Variants of a nanobody against a Rhodococcus stress response protein

The target is an Asp23/Gls24 family envelope stress response protein from Rhodococcus.

Target sequence: MNPGSAAQANAADLVVDAALSVPGVVGLHRGAFGEVATYLPGRRVEGVRLTDQLCAVHIVVRIPADLPAVADAVRVRVSPLVDVPVQVTIEDVHAGEREGAPS

Starting nanobody, numbered sequentially along its chain: EVQLVESGGGVVQPGRSLRLSCAASGFTFSNYEFHWVRQAPGKGLEWIGNIDPDGDTNYNPSLKSLVTISRDDSTNTLYLQMNSLRAEDTAIYYCARRPVVKFTGYTVKGKIEYWGKGTLVTVSS

This is the structural model for those sequences.
Amino acid sequence: MNPGSAAQANAADLVVDAALSVPGVVGLHRGAFGEVATYLPGRRVEGVRLTDQLCAVHIVVRIPADLPAVADAVRVRVSPLVDVPVQVTIEDVHAGEREGAPS
Amino acid sequence: EVQLVESGGGVVQPGRSLRLSCAASGFTFSNYEFHWVRQAPGKGLEWIGNIDPDGDTNYNPSLKSLVTISRDDSTNTLYLQMNSLRAEDTAIYYCARRPVVKFTGYTVKGKIEYWGKGTLVTVSS
Repeated sequence: MNPGSAAQANAADLVVDAALSVPGVVGLHRGAFGEVATYLPGRRVEGVRLTDQLCAVHIVVRIPADLPAVADAVRVRVSPLVDVPVQVTIEDVHAGEREGAPS
Repeated sequence: EVQLVESGGGVVQPGRSLRLSCAASGFTFSNYEFHWVRQAPGKGLEWIGNIDPDGDTNYNPSLKSLVTISRDDSTNTLYLQMNSLRAEDTAIYYCARRPVVKFTGYTVKGKIEYWGKGTLVTVSS
């Protein structure tokens, strides 16, 4: 474990919460092989790779959706939480059920 | 026809280095990110790392100091350099491609649908 991982623990958790707060985001995605994570002492935060150079956020989006708008909302909510550029990747889409909701 | 063909595997002594190759054909190599993945006997798949179209790499933290991934777009070949090999590195090594579409402000990744057949590396004294 690297010393820098401990310094980023709260930021990675806050990034997850911010991404999940965006309407249309149904979850974080750990990548095709579980490769998207921030490694911390004794645990990992899946779906966020936070380094001193980049904050990569990998999400699953419910469709139908305005994908550019969802991605932008994630970037906007995550950007104040980190000191590095934010990249948003849509890893998967789900045709989710929304009872009674207009699209 | 899309093809990914791994080579360079074999029996190697502990402590040695080995370079694996993945020859690609039937698609535009420069439009894809590539992954190296391995599967030890009786184990699940273990991600080694990837390399995107711009040449940026990401590695499994447990392997980061032992491996290097590179690509040669002029020969459509992906490489995995492994150093200080150990018995636990015995595995079938696969390359895989993943489509990537970059938009302004975000990226969409497709599913991995094409894999090589794998090349066996056996680390044995």

All structures and binding effects described here are computed predictions, not laboratory measurements.

Does Lys109Trp, in CDR3, make the starting nanobody less effective at binding the target? Yes, it is predicted to be far less effective. Lys109 lies against target Thr89 and forms a backbone hydrogen bond with target Ile90, whereas the variant cannot be placed reliably on the target. A rigid indole may be too bulky beside this target strand. The starting design remains the current lead.

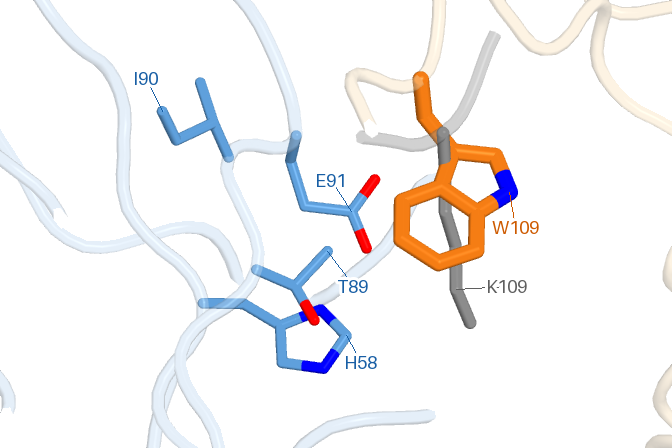
Lys109Trp, with the old side chain in gray, the new one in orange, and target His58, Thr89, Ile90 and Glu91 in blue. Throughout, dashed lines are the polar contacts of just the one model drawn; some don't hold up in repeat predictions, and the text doesn't count them.

Do Tyr106Met and Thr107Ser together damage binding? They do; predicted binding suffers badly. In the lead's CDR3, Tyr106 rests on target Pro68, Ala71, Val88 and Ile90, while Thr107 touches target Thr89 and pairs its backbone with Val88 and Ile90. No dependable complex emerges for the variant. Losing the aromatic ring or the strand-favoring branch of threonine could be responsible, but the two effects cannot be separated.

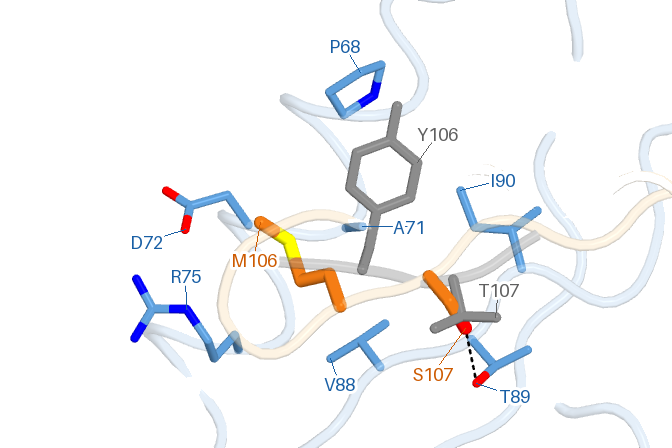
Tyr106Met and Thr107Ser, with target Pro68, Ala71, Asp72, Arg75, Val88, Thr89 and Ile90.

Would the His35Gly variant, altered in CDR1, be preferred over the current lead? No, the lead is expected to bind better. His35 is one of several binder residues surrounding target Phe33, and glycine hardly reaches that ring. Binder Trp115 loses Phe33 too. New contacts from binder Asn50 to Phe33 and from binder Arg98 to target Ala32 apparently do not make up for the gap.

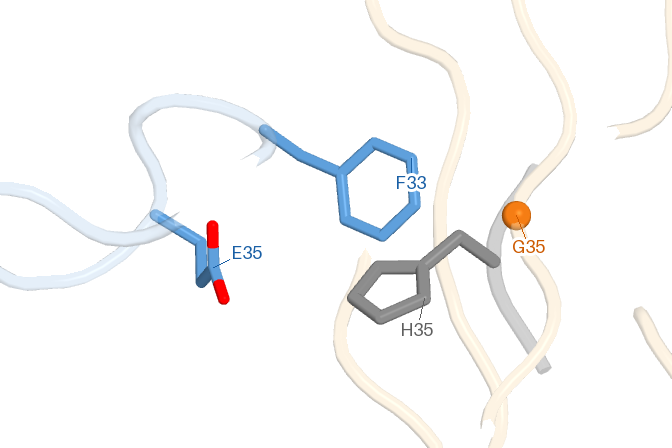
His35Gly, with target Phe33 and Glu35.

Does Tyr106Ile improve affinity for the target? No, predicted affinity drops. Isoleucine touches Ala71 and Asp72 of the target but gives up Pro68, Val88 and Ile90, so it seems too short to span helix and strand as tyrosine does. The drop comes even though binder Phe103 reaches Pro68, and binder Asn58 and Arg98 gain hydrogen bonds to target Arg49 and the Glu91 backbone, respectively.

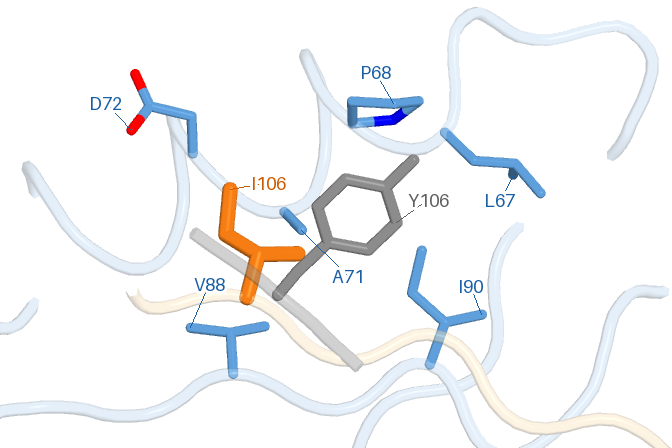
Tyr106Ile, with target Leu67, Pro68, Ala71, Asp72, Val88 and Ile90.

Does Tyr106Asn render the binder less effective? Yes, much less effective in the model, which finds no convincing way to seat it. The target patch under Tyr106 is nonpolar, and a small polar amide probably covers little of it while being costly to remove from water.

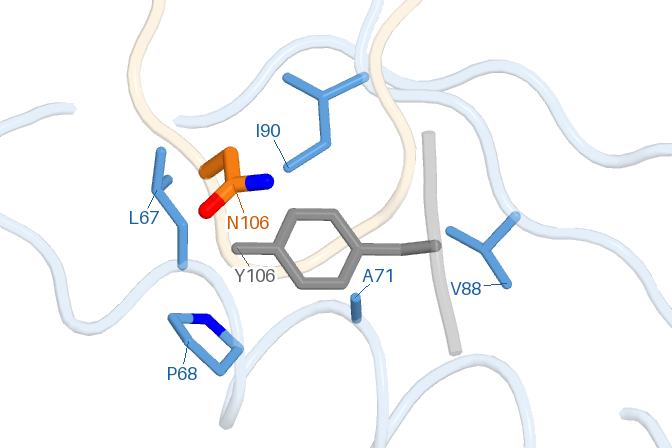
Tyr106Asn laid onto the lead's pose, with target Leu67, Pro68, Ala71, Val88 and Ile90.

Is binding harmed by Tyr106Arg? It is; computed binding suffers severely, and the variant's position on the target is uncertain. Arginine has ample length, but it brings a charge to the hydrophobic surface that tyrosine covers. Reach alone appears insufficient here.

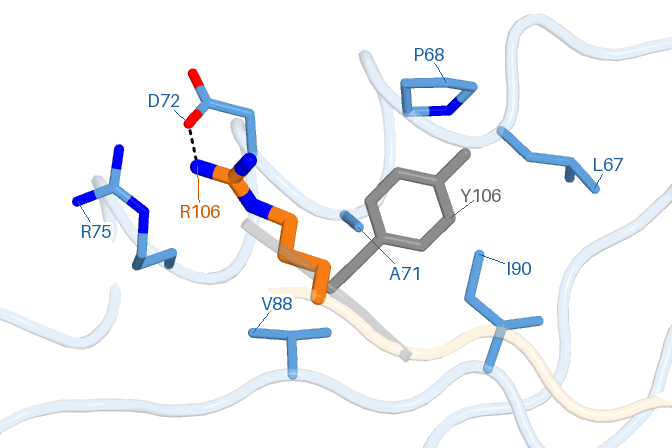
Tyr106Arg, with target Leu67, Pro68, Ala71, Asp72, Arg75, Val88 and Ile90.

Would Lys111Ala, in CDR3, be a better choice than the current lead? No, the lead is predicted to bind better. Lys111 forms a salt bridge with Asp92 in a target loop, while alanine makes no lasting contact with the target. The missing charge pair is the likely cost.

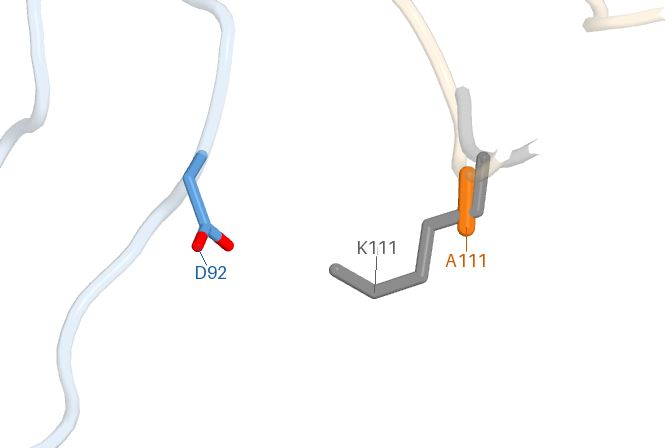
Lys111Ala, with target Asp92.

Can Val108Phe, also in CDR3, raise affinity? No, modelled affinity falls. Valine sits against target Ile90, and phenylalanine keeps that contact while adding target Leu67. The contacts therefore do not explain the loss, although they show that touching more of the target need not help.

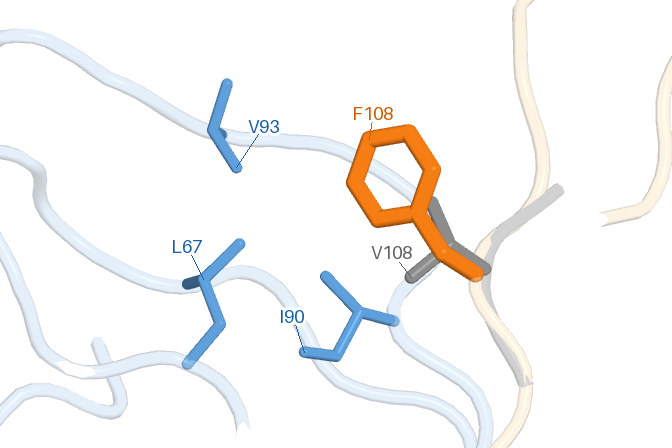
Val108Phe, with target Leu67, Ile90 and Val93.

Do Asn58Phe in CDR2 and Ile112Val in CDR3 leave the binder less effective? No, it is predicted to be more effective, and this variant becomes the current lead. Phe58 lies against target Arg49, as asparagine did, and its ring may offer the arginine a broader surface. Val112 keeps isoleucine's contact with target Phe33 but not with Ala32. This comparison alone cannot credit either mutation.

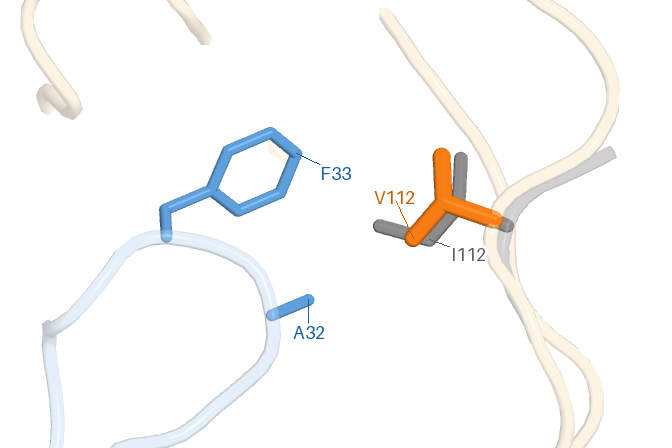
Ile112Val, one of the paired mutations, with target Ala32 and Phe33.

Does combining Phe58Leu with Lys109Arg damage binding? It does; predicted binding suffers greatly. In the lead, Phe58 meets target Arg49 and Lys109 runs along target Thr89 and Ile90, but the variant has no trustworthy bound arrangement. Either the lost ring or the broader charged group beside the strand could be to blame, or both.

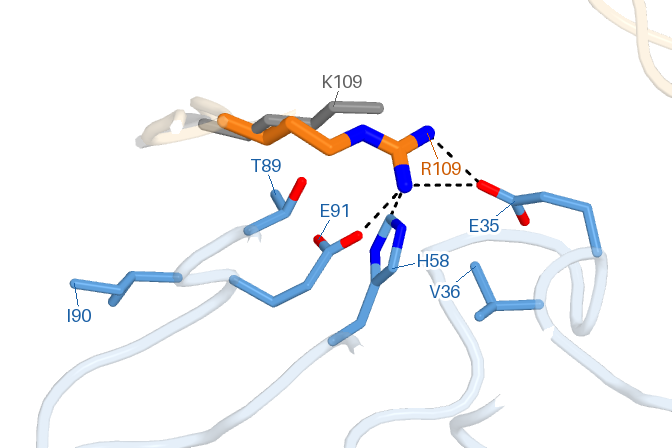
Lys109Arg, one of the paired mutations, with target Glu35, Val36, His58, Thr89, Ile90 and Glu91.

Would a variant carrying His35Val and Gly105Val be preferred over the current lead? No, the lead is computed to bind far better. His35 contacts target Phe33, and Gly105 in CDR3 only brushes target Val88; with both replaced, the model cannot settle on a complex. Valine might fit poorly beside Phe33, or it might restrict a loop shape that glycine allows.

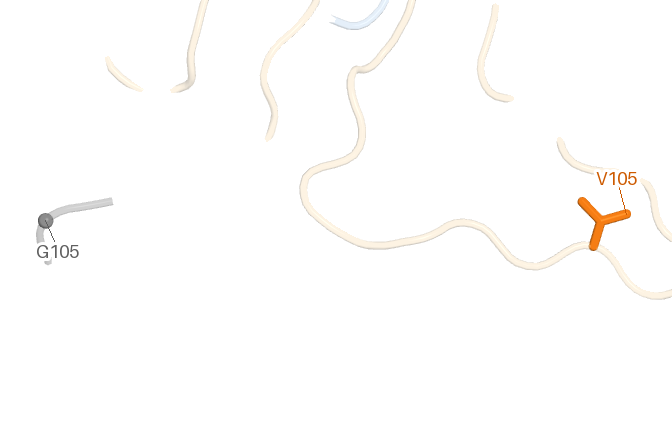
Gly105Val laid onto the lead's pose, with no target residue near enough to draw.

Does the reversal Phe58Asn improve affinity? No, predicted affinity drops. Where the ring lies against target Arg49, asparagine now only grazes it. Because Val112 stays in place, this variant isolates position 58 and suggests that phenylalanine contributes in this lead.

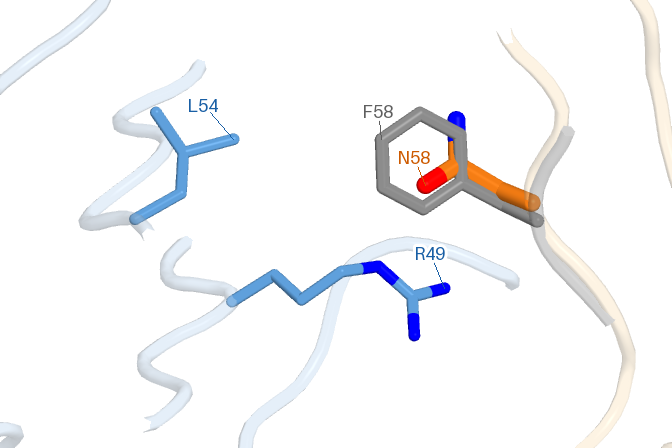
Phe58Asn, with target Arg49 and Leu54.

Does Glu113Asp, in CDR3, make the binder less effective? No, it is modelled as more effective and becomes the current lead, keeping Phe58 and Val112. Neither acid at position 113 holds a steady contact with the target. The one new feature puts binder Glu33 near target Glu35, a pairing of like charges that would normally be unfavorable, so the contacts leave the gain unexplained.

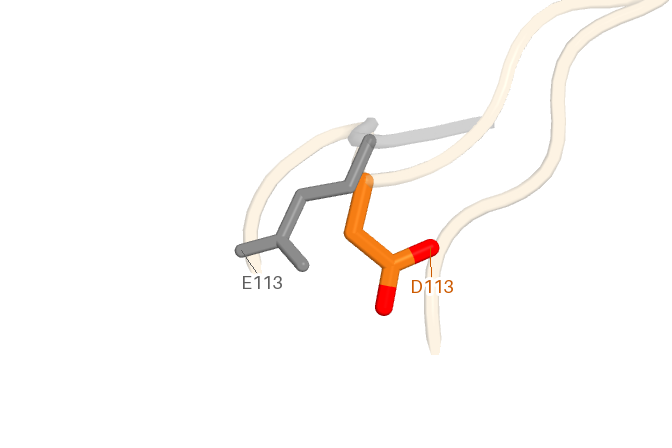
Glu113Asp, with no target residue near enough to draw.

With Asp113 in place, does Phe58Asn damage binding? It doesn't; predicted binding is about the same. This time asparagine both lies against target Arg49 and hydrogen-bonds to it, and binder Glu33 is no longer close to target Glu35. These changes may offset the lost ring, whose value seems to depend on the rest of the binder. The current lead keeps Phe58.

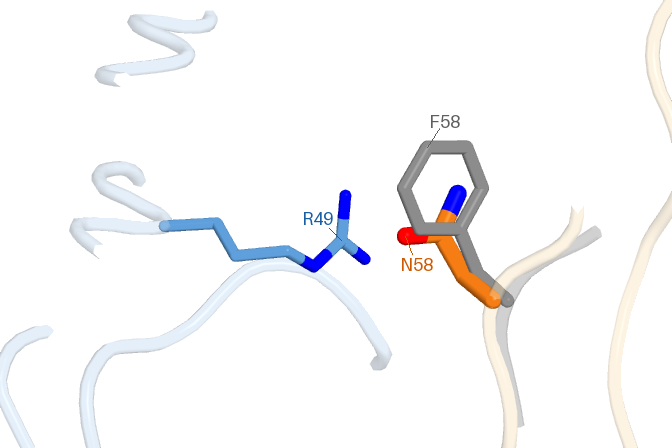
Phe58Asn in the Asp113 background, with target Arg49.

Would Val112Gly be preferred for engaging the target? No, the current lead is expected to bind better. Valine helps enclose target Phe33, and glycine has no side chain to offer. Binder Arg98 gains contact with target Ala32, and binder Lys109 forms a salt bridge with target Glu91, but these seem not to replace the hydrophobic contact.

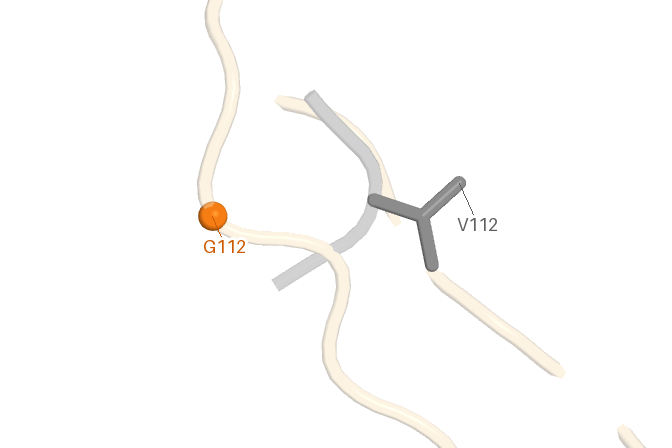
Val112Gly, with the lead laid onto the variant's pose and no target residue near enough to draw.

Does Arg98Gln, in CDR3, improve affinity? Yes, predicted affinity improves, and the mutation joins the current lead. Arginine's salt bridge with target Glu91 disappears, and glutamine only skims target Ala32 and Glu91, while binder Lys109 now rests against Glu91. Perhaps the bridge did not repay the cost of confining a large charged side chain, though the contacts do not establish this.

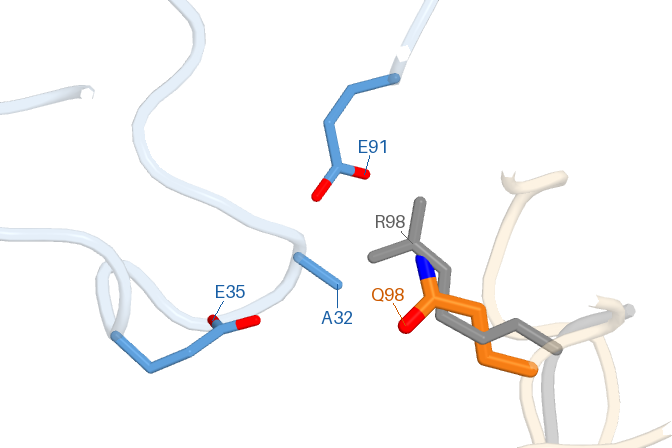
Arg98Gln, with target Ala32, Glu35 and Glu91.

Does Val108Ile render the binder less effective? No; it is predicted to be about equally effective. Both branched side chains touch target Ile90, although binder Tyr106 loses a contact with target Leu67 in the variant. The extra carbon appears tolerated without benefit, so the current lead keeps Val108.

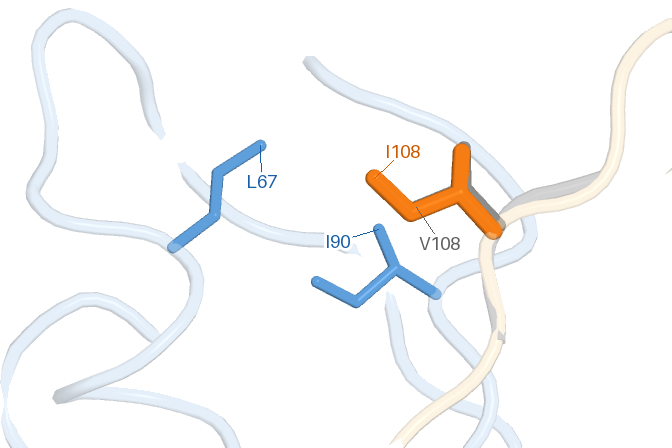
Val108Ile, with target Leu67 and Ile90.

The best design in the series carries Asn58Phe, Arg98Gln, Ile112Val and Glu113Asp. It is predicted to bind far better than the starting nanobody, and its interface is modelled with confidence.

Its sequence is: EVQLVESGGGVVQPGRSLRLSCAASGFTFSNYEFHWVRQAPGKGLEWIGNIDPDGDTFYNPSLKSLVTISRDDSTNTLYLQMNSLRAEDTAIYYCARQPVVKFTGYTVKGKVDYWGKGTLVTVSS

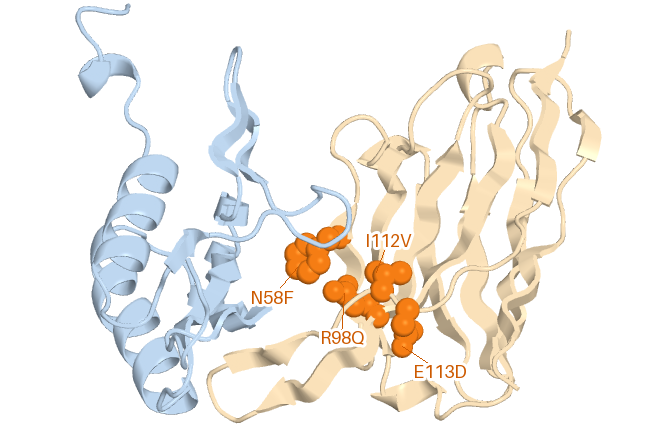
The whole final complex, with the target in pale blue, the binder in pale orange, and the side chains that differ from the start as orange spheres.

Against this target, the predictions favor a CDR3 that runs along the target strand from Val88 to Ile90, held by backbone hydrogen bonds from binder Thr107 and Lys109. They favor tyrosine at binder position 106 to cover target Leu67, Pro68, Ala71 and Ile90, valine or isoleucine at 108 against Ile90, and lysine at 111 to pair with target Asp92.

They also favor keeping target Phe33 enclosed by the rings and branched side chains of binder His35, Val37, Trp47, Val112 and Trp115, with binder Pro61 against target Tyr39. Phenylalanine at binder position 58 suits target Arg49 and Leu54, though asparagine matches it once Asp113 is present. Glutamine at 98 and aspartate at 113 are preferred for reasons the contacts leave unclear.

The changes to avoid in the binder, by these predictions, are glycine at 35 or 112, isoleucine, asparagine or arginine at 106, a large aromatic side chain at 108 or 109, and removal of the lysine at 111. Salt bridges are best judged individually, since the model favors keeping the one to target Asp92 yet prefers a design without the one from binder Arg98 to target Glu91.